Interviewer: The target is a DUF6123 family protein from Bacillaceae, possibly one domain of it: MHIDSTGNYIEFLSSKGIHLTENHIAFIYFGKKYTDSEEEVVNVAIETTLKVQVKFEGSYYIALLEAMKQAGVENYFEAKRFVQKNRIVPKTLHREKQPQNSI

The starting binder is a nanobody, numbered sequentially along its chain: QVQLQESGGGLVQSGGSLRLSCAASRNSSTPTEMGWYRQAPGNQRELVASIKFLGAANYVDSVKGRFTISRDIAENTVYLQMNSLNPEDTAVYYCKGRAWRGPTKVDYWGKGTQVTVSS

Computed backbone of the complex, before any changes:
């Protein structure tokens, strides 16, 4: 149902037109090692960062990884539940709706 | 890089309240932790309160129950609600953010805002 390897997930993003730089990829694996996080959890952190920041931003990514590690998140479904529980909302949602009721 | 700007300091009578704000500039990296420190004349800068990326707050004992730290991650802003102020709270209050710059965790400081509590 989901991509469980970080390498395969990065390739999947590339196939969708999302091309992470070598520096981004190096930082992804640094953050994984630093937090001792499972690849499925890393993938959710990458996905969430891209949705919320509309770009890869390393400090957000590792902050989210640290928060999930502190909460004991160990797999894909726990990571998605953590994101949902904390009401992490993609940035693009509130930018698409503009009021039309000005005079 | 993180650029921090404090506001909300001033003069208040004992028993009063103030709300401090600290905004990180739009181009700042997202801090993994933000907090407030204070320094009275002749003293070392001390922690007042800190807050992690998603919610856990920590307070020094002397402010527990009186001060509340909160954070708006989307606006890159941290707040300190200070109630029941007394003269011992008089200090310059500094905002601190901790963020990654590559593989290095770096601390960033604001310029400070004066809080003065009169008798």
């Amino acid at each position: 149902m989901h991509i469980d390897s970080t390498g395969n997930y990065i390739e999947f993003l590339s196939s969708k037109g999302i091309h992470l730089t070598e520096n981004h990829i190096a930082f992804i694996y640094f953050g994984k090692k630093y937090t001792d996080s499972e690849e499925e959890v890393v993938n959710v952190a990458i996905e969430t960062t891209l949705k919320v920041q509309v770009k890869f931003e390393g400090s957000y990514y590792i902050a989210l990884l640290e928060a999930m590690k502190q909460a004991g998140v160990e797999n894909y479904f726990e990571a998605k539940r953590f994101v949902q529980k904390n009401r992490i909302v993609p940035k693009t949602l509130h930018r698409e709706k503009q009021p039309q009721n000005s005079i | 890089q993180v650029q921090l700007q404090e506001s909300g300091g001033g003069l208040v009578q004992s028993g009063g309240s103030l709300r401090l704000s600290c905004a990180a500039s739009r181009n700042s990296s997202t801090p993994t932790e933000m907090g407030w420190y204070r320094q009275a004349p002749g003293n070392q800068r001390e922690l007042v309160a800190s807050i992690k990326f998603l919610g856990a707050a920590n307070y020094v004992d002397s402010v527990k129950g009186r001060f509340t730290i909160s954070r708006d991650i989307a606006e890159n802003t941290v707040y300190l609600q200070m109630n029941s102020l007394n003269p011992e709270d008089t200090a310059v209050y500094y905002c601190k953010g901790r963020a990654w710059r590559g593989p290095t965790k770096v601390d960033y400081w604001g310029k400070g805002t004066q809080v003065t509590v009169s008798s």

Where do they meet?

Designer: On a mostly helical surface. The binder's CDR1 lies by target E57, S59, Y60 and A63. CDR2 covers target Y60, A63, L64, A67, F82 and N86, and CDR3 reaches target F27, F30, Y34, S59 and I62. Every structure and outcome here is a model's prediction, not an experimental finding.

Interviewer: The first candidate mutates the binder with T30H and W100I. What do the old residues touch?

Designer: T30 hydrogen-bonds to target E57, makes a backbone bond to S59 and rests on Y60. W100 lies against target F27, F30, Y34 and I62, with its own backbone bond to S59. The predicted effect is strongly negative, and no reliable pose emerges. Isoleucine may cover the aromatic patch poorly, though histidine could share the blame.

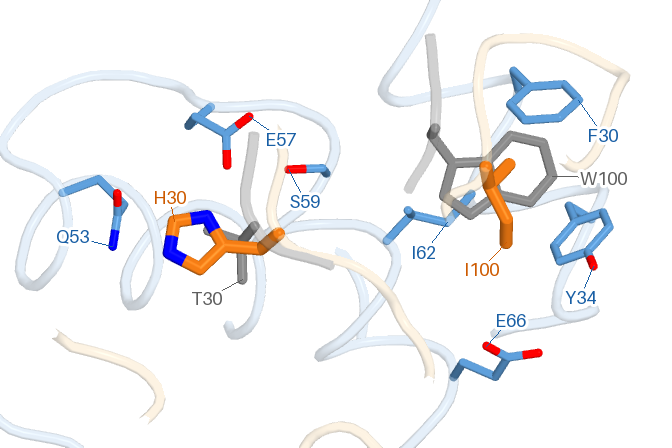
W100I and T30H near target F30, Y34, E57 and S59, with old side chains gray, new ones orange and target residues blue. In every panel, a dashed line is a polar contact in that particular model; some don't hold up in repeat predictions, and the text doesn't count them.

Interviewer: What about T30Y with A99I?

Designer: T30 sits by target E57, S59 and Y60, while A99 only grazes S59. The predicted effect is neutral, so the start remains the running best. Y30 keeps against target Y60 and makes backbone bonds to E57 and S59, binder T32 gains contact with S59, and I99 stays peripheral. Position 30 apparently has room for a ring.

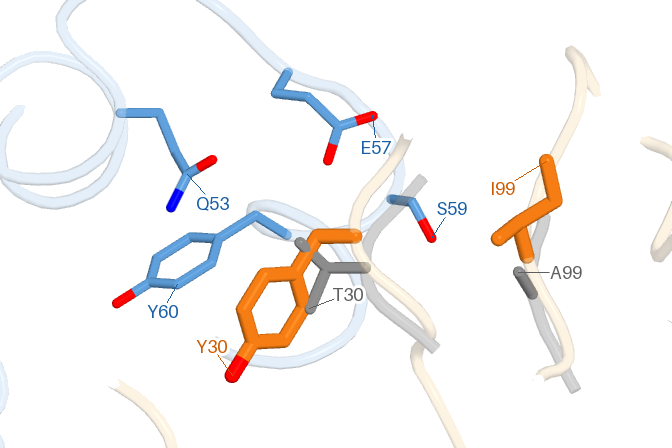
T30Y and A99I beside target E57, S59 and Y60.

Interviewer: And A99I paired with F53W?

Designer: A99 is marginal, but F53 nestles against target Y60, A63 and L64. Here the predicted effect is negative. W53 keeps those partners and adds target I88, so extra contact is no guarantee. Since I99 was tolerated in the previous pairing, I suspect the larger indole fits less comfortably.

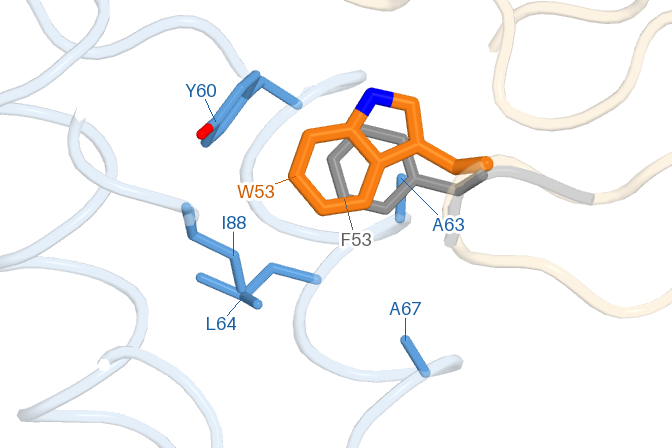
F53W among target Y60, A63, L64 and I88.

Interviewer: How do T30V and P103A fare?

Designer: T30 bonds to target E57 and S59, and P103 leans on target F30. The pair has a negative predicted effect. Valine, shaped like threonine but lacking its hydroxyl, retains only the Y60 contact. A103 still meets target F30. Lost hydrogen bonds could explain it, as could a looser CDR3 without proline.

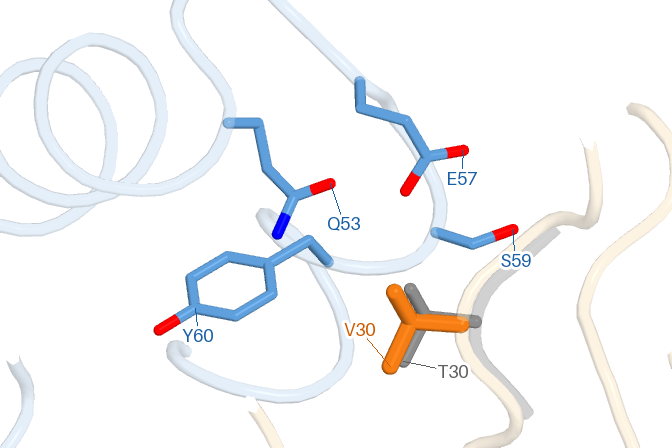
T30V near target E57, S59 and Y60.

Interviewer: Take S29D with F53L.

Designer: S29 brushes target E57 and S59, and F53 covers Y60, A63 and L64. The predicted effect is negative. D29 puts a negative charge near target E57, L53 no longer reaches L64, and binder L54 loses target N86. Repulsion and thinner packing are both plausible causes.

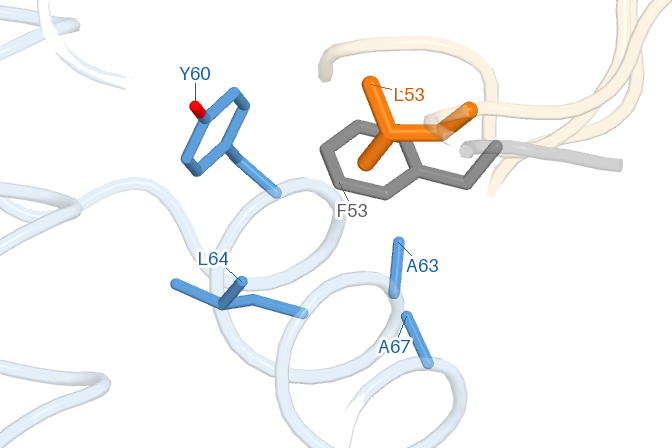
F53L beside target Y60, A63 and L64.

Interviewer: What happens with S29N, W100L and P103W?

Designer: S29 is at the fringe, W100 spans target F27, F30, Y34 and I62, and P103 touches target F30. Their predicted effect is strongly negative. The pose moves, and L100 loses target F30 and Y34, although W103 spreads over A26, F27 and F30. N29 remains marginal. A ring at 103 seemingly cannot replace one at 100.

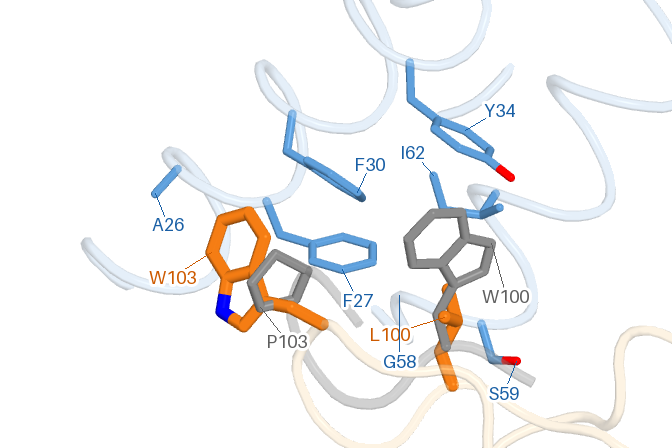
W100L and P103W near target A26, F27, F30, Y34 and I62.

Interviewer: Suppose the mutations are A99Q and P103F.

Designer: A99 skims target S59, and P103 rests on target F30. The predicted effect is essentially nil. F103 adds target A26 and F27, while Q99 still only skims S59. This edge seems to accept a ring without rewarding it.

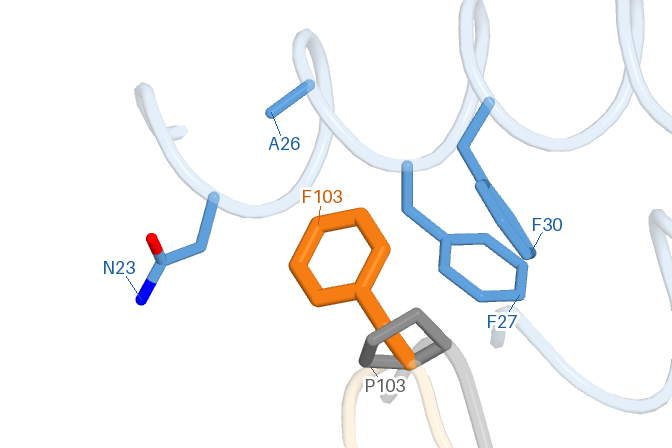
P103F beside target A26, F27 and F30.

Interviewer: And A99L with K105L?

Designer: A99 has little contact, and K105 hydrogen-bonds to target Y34. Again the predicted effect is neutral. Neither leucine holds a steady contact. Binder W100 loses its backbone bond to S59, while T32 trades packing on target A63 for a hydrogen bond to E66. That may compensate, or the lysine's bond may matter little.

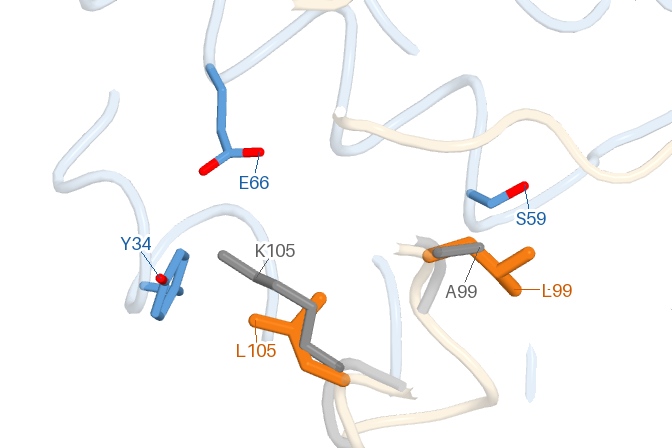
K105L and A99L near target Y34, S59 and E66.

Interviewer: What comes of T32S and W100F?

Designer: T32 sits on target A63, and W100 covers the aromatic patch while bonding to S59. The predicted effect is positive, making this the running best. In a shifted pose, F100 keeps target F30, Y34 and I62 but gives up F27 and the backbone bond. S32 lightly touches target A63 and E66. Smaller side chains may let the binder settle better, but neither can be credited alone.

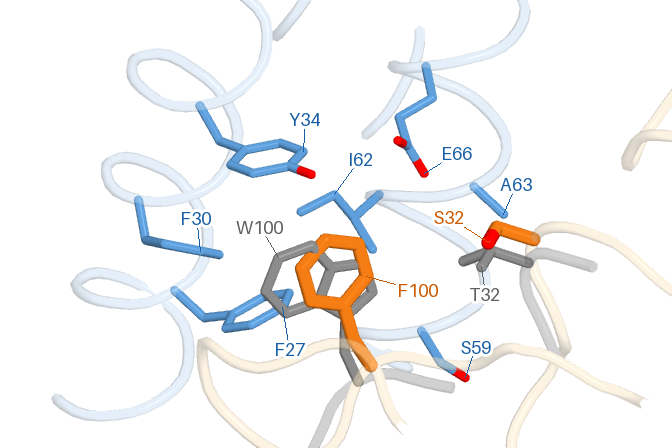
W100F and T32S near target F30, Y34, I62, A63 and E66.

Interviewer: From there, what about T30P, L54V and F100W?

Designer: T30 bonds to target E57 and S59, L54 contacts A67, F82 and N86, and F100 meets F30, Y34 and I62. The predicted effect turns out negative. The binder moves: P30 keeps only target Y60, V54 only F82, and binder F53 swaps Y60 and A63 for A67. W100 leaves target F30 and bonds to E66. That bond and new contacts from binder N27 and S29 apparently cannot offset the losses.

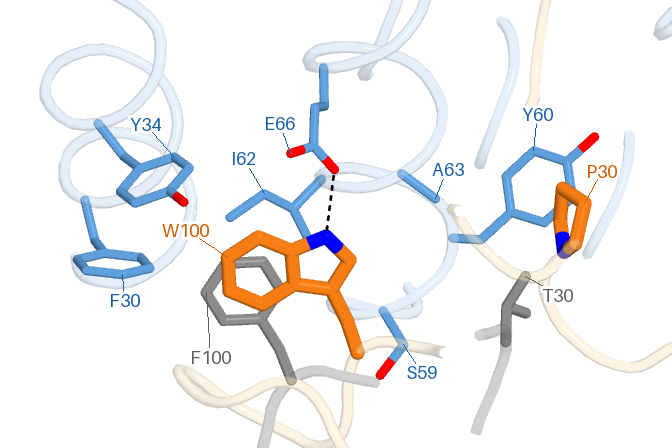
F100W and T30P near target F30, Y34, Y60 and E66.

Interviewer: How about K52R and R98S?

Designer: K52 just reaches target Q70, and R98 has no stable partner. This candidate has a positive predicted effect and becomes the running best. R52 lies against target Q70 and hydrogen-bonds to it, which suits arginine's long reach and multiple donors. Binder S32 gains a bond to target E66. S98 makes no steady contact but might help indirectly.

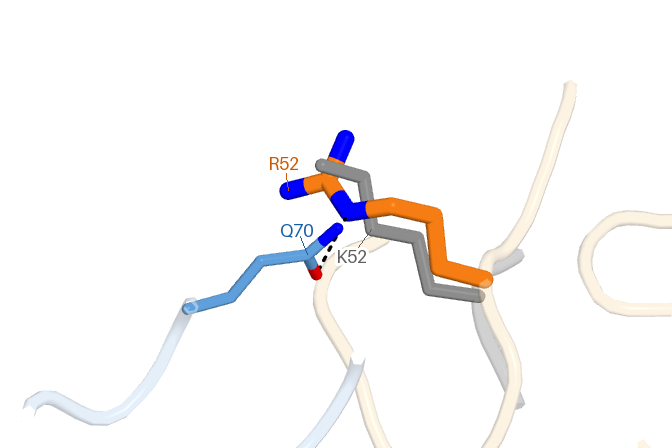
K52R beside target Q70.

Interviewer: Consider R52L, G102I and K105N.

Designer: R52 bonds to target Q70, G102 grazes F27, and K105 now forms a salt bridge with E66. The predicted effect is sharply negative, with no dependable pose. Leucine cannot hydrogen-bond through its side chain, asparagine lacks the charge, and isoleucine may strain a loop that had glycine. Any of these could contribute.

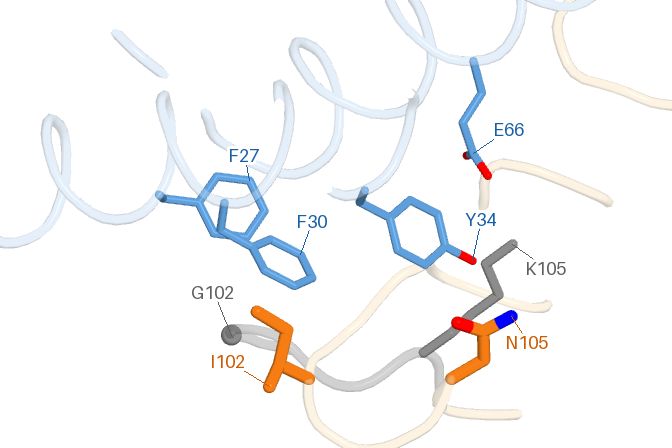
G102I and K105N overlaid on the earlier design's pose, near target F27, F30, Y34 and E66.

Interviewer: What do F100I and G102L do?

Designer: F100 lies on target F30, Y34 and I62, with G102 close to F27. They have a large negative predicted effect. The pose shifts, and I100 loses target Y34 while gaining a backbone bond to S59. L102 covers target F27 and F30, but binder T30 and S32 lose their bonds to S59 and E66, and L54 exchanges I88 for A67. Reshaping CDR3 seems to disturb the other loops.

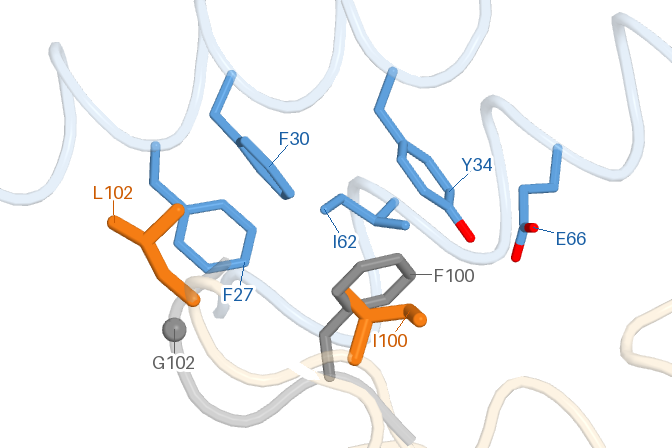
F100I and G102L near target F27, F30, Y34 and I62.

Interviewer: And T30V alongside T104G?

Designer: T30 now rests on target S59 and Y60, with a backbone bond to S59, while T104 has no lasting contact. The predicted effect is negative. V30 keeps the bond and Y60 but loses the packing on S59. Both candidates with valine here fall behind, though G104 could also be making CDR3 too flexible.

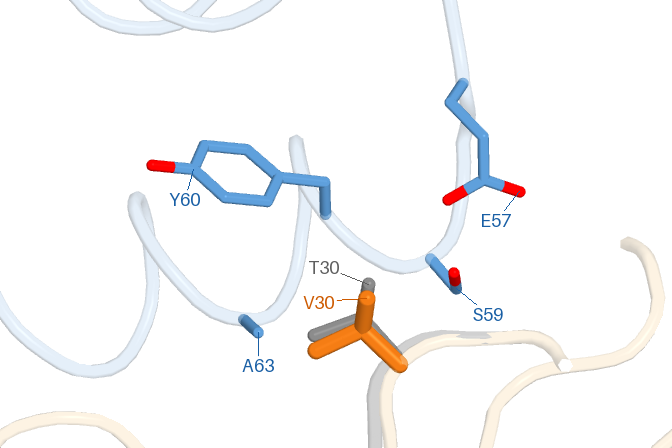
T30V beside target S59 and Y60.

Interviewer: Where do S29T, P31F and T104V lead?

Designer: S29 brushes target E57 and S59, P31 brushes A63, and T104 has no steady partner. The predicted effect is positive, so these mutations join the running best. The pose shifts, yet T29 merely grazes target S59, and neither F31 nor V104 makes a stable contact. The contacts don't explain the gain; altered loop shape is one possibility.

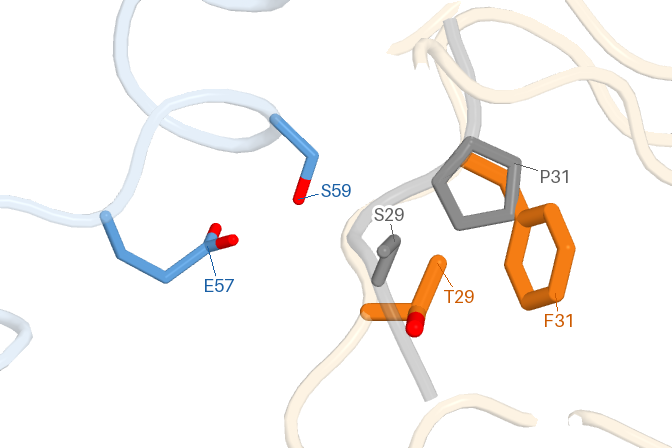
S29T and P31F near target E57 and S59.

Interviewer: What about I51F, F53R and F100W?

Designer: I51 has no regular target contact, F53 sits on target Y60, A63 and L64, and F100 on F30, Y34 and I62. The predicted effect is heavily negative, and the model finds no trustworthy pose. Arginine brings charge to a hydrophobic patch, a likely problem, though the added bulk at 51 and 100 may also hurt.

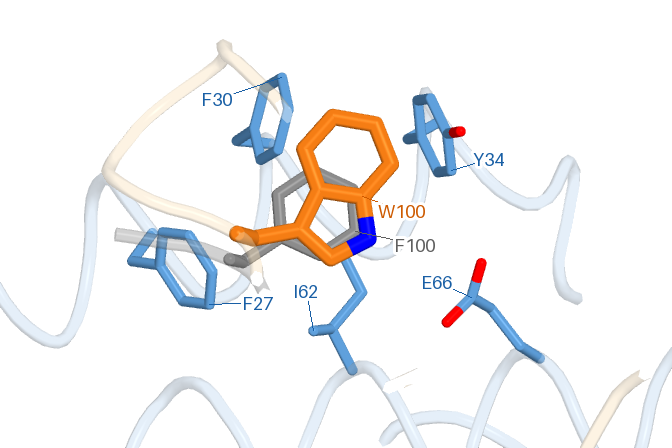
F100W overlaid on the earlier design's pose, near target F30, Y34 and I62.

Interviewer: How does the binder take S32K, A57L and F100N?

Designer: S32 bonds to target E66, binder A57 has no steady contact, and F100 occupies the aromatic patch. The combination has a strongly negative predicted effect, leaving the pose uncertain. Small, polar asparagine probably suits that patch badly, and lysine may be too long at 32 despite the nearby acid.

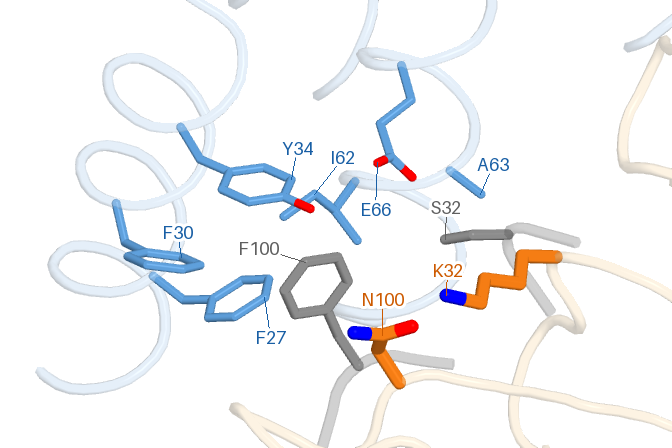
F100N and S32K near target F30, Y34, I62 and E66.

Interviewer: And L54R, G55R and F100G?

Designer: L54 now contacts target F82, N86 and I88, G55 has no firm partner, and F100 holds its usual place. The predicted effect is negative by a wide margin, without a credible pose. Glycine removes the ring entirely, while adjacent arginines bring charge to a largely nonpolar spot, so several causes are possible.

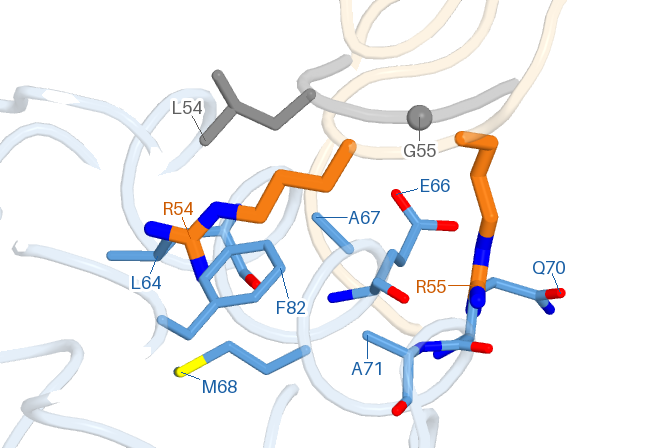
L54R and G55R overlaid on the earlier design's pose, near target A67, Q70 and F82.

Interviewer: What about F53M with F100V?

Designer: F53 covers target Y60, A63 and L64, and F100 covers F30, Y34 and I62. The predicted effect is strongly negative, although M53 and V100 keep those same partners. Binder S32 exchanges its E66 bond for packing on A63, P103 leaves target F30, and K105 loses its salt bridge. Flat rings may position the loops in a way these replacements cannot.

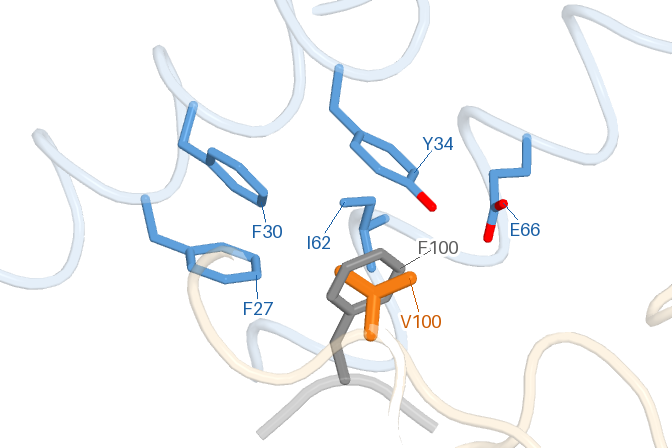
F100V near target F30, Y34, I62 and E66.

Interviewer: Which design is best overall?

Designer: The one carrying S29T, P31F, T32S, K52R, R98S, W100F and T104V. Its predicted effect relative to the start is strongly positive, and its modelled interface is confident.

Its sequence is: QVQLQESGGGLVQSGGSLRLSCAASRNSTTFSEMGWYRQAPGNQRELVASIRFLGAANYVDSVKGRFTISRDIAENTVYLQMNSLNPEDTAVYYCKGSAFRGPVKVDYWGKGTQVTVSS

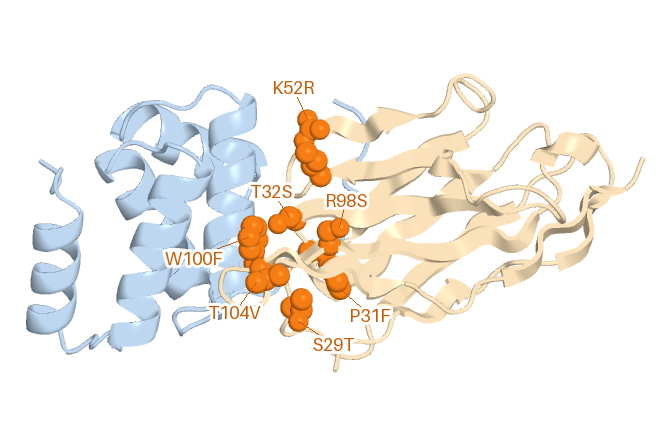
The whole final complex, with the target pale blue, the binder pale orange and side chains that differ from the start as orange spheres.

Interviewer: So what does this target want from a binder?

Designer: The predictions favor phenylalanine on two hydrophobic patches: binder F100 on target F30, Y34 and I62, and binder F53 on target Y60, A63 and L64. Binder L54 extends the packing to target F82, N86 and I88, and P103 rests on target F30.

Around that core, they favor polar partners: T30 on target S59 and Y60, a small S32 bonding to E66, and K105 pairing with the same acid. R52 lies against target Q70, though without its hydrogen bond in the final model. Positions 99 and 103 appear more forgiving.

They disfavor nonaromatic residues at 100, replacing F53, shortening or charging L54, valine or proline at 30, bulk at 102, and an acid near target E57. Each of those comes from combined mutations, so the individual warnings remain inferences.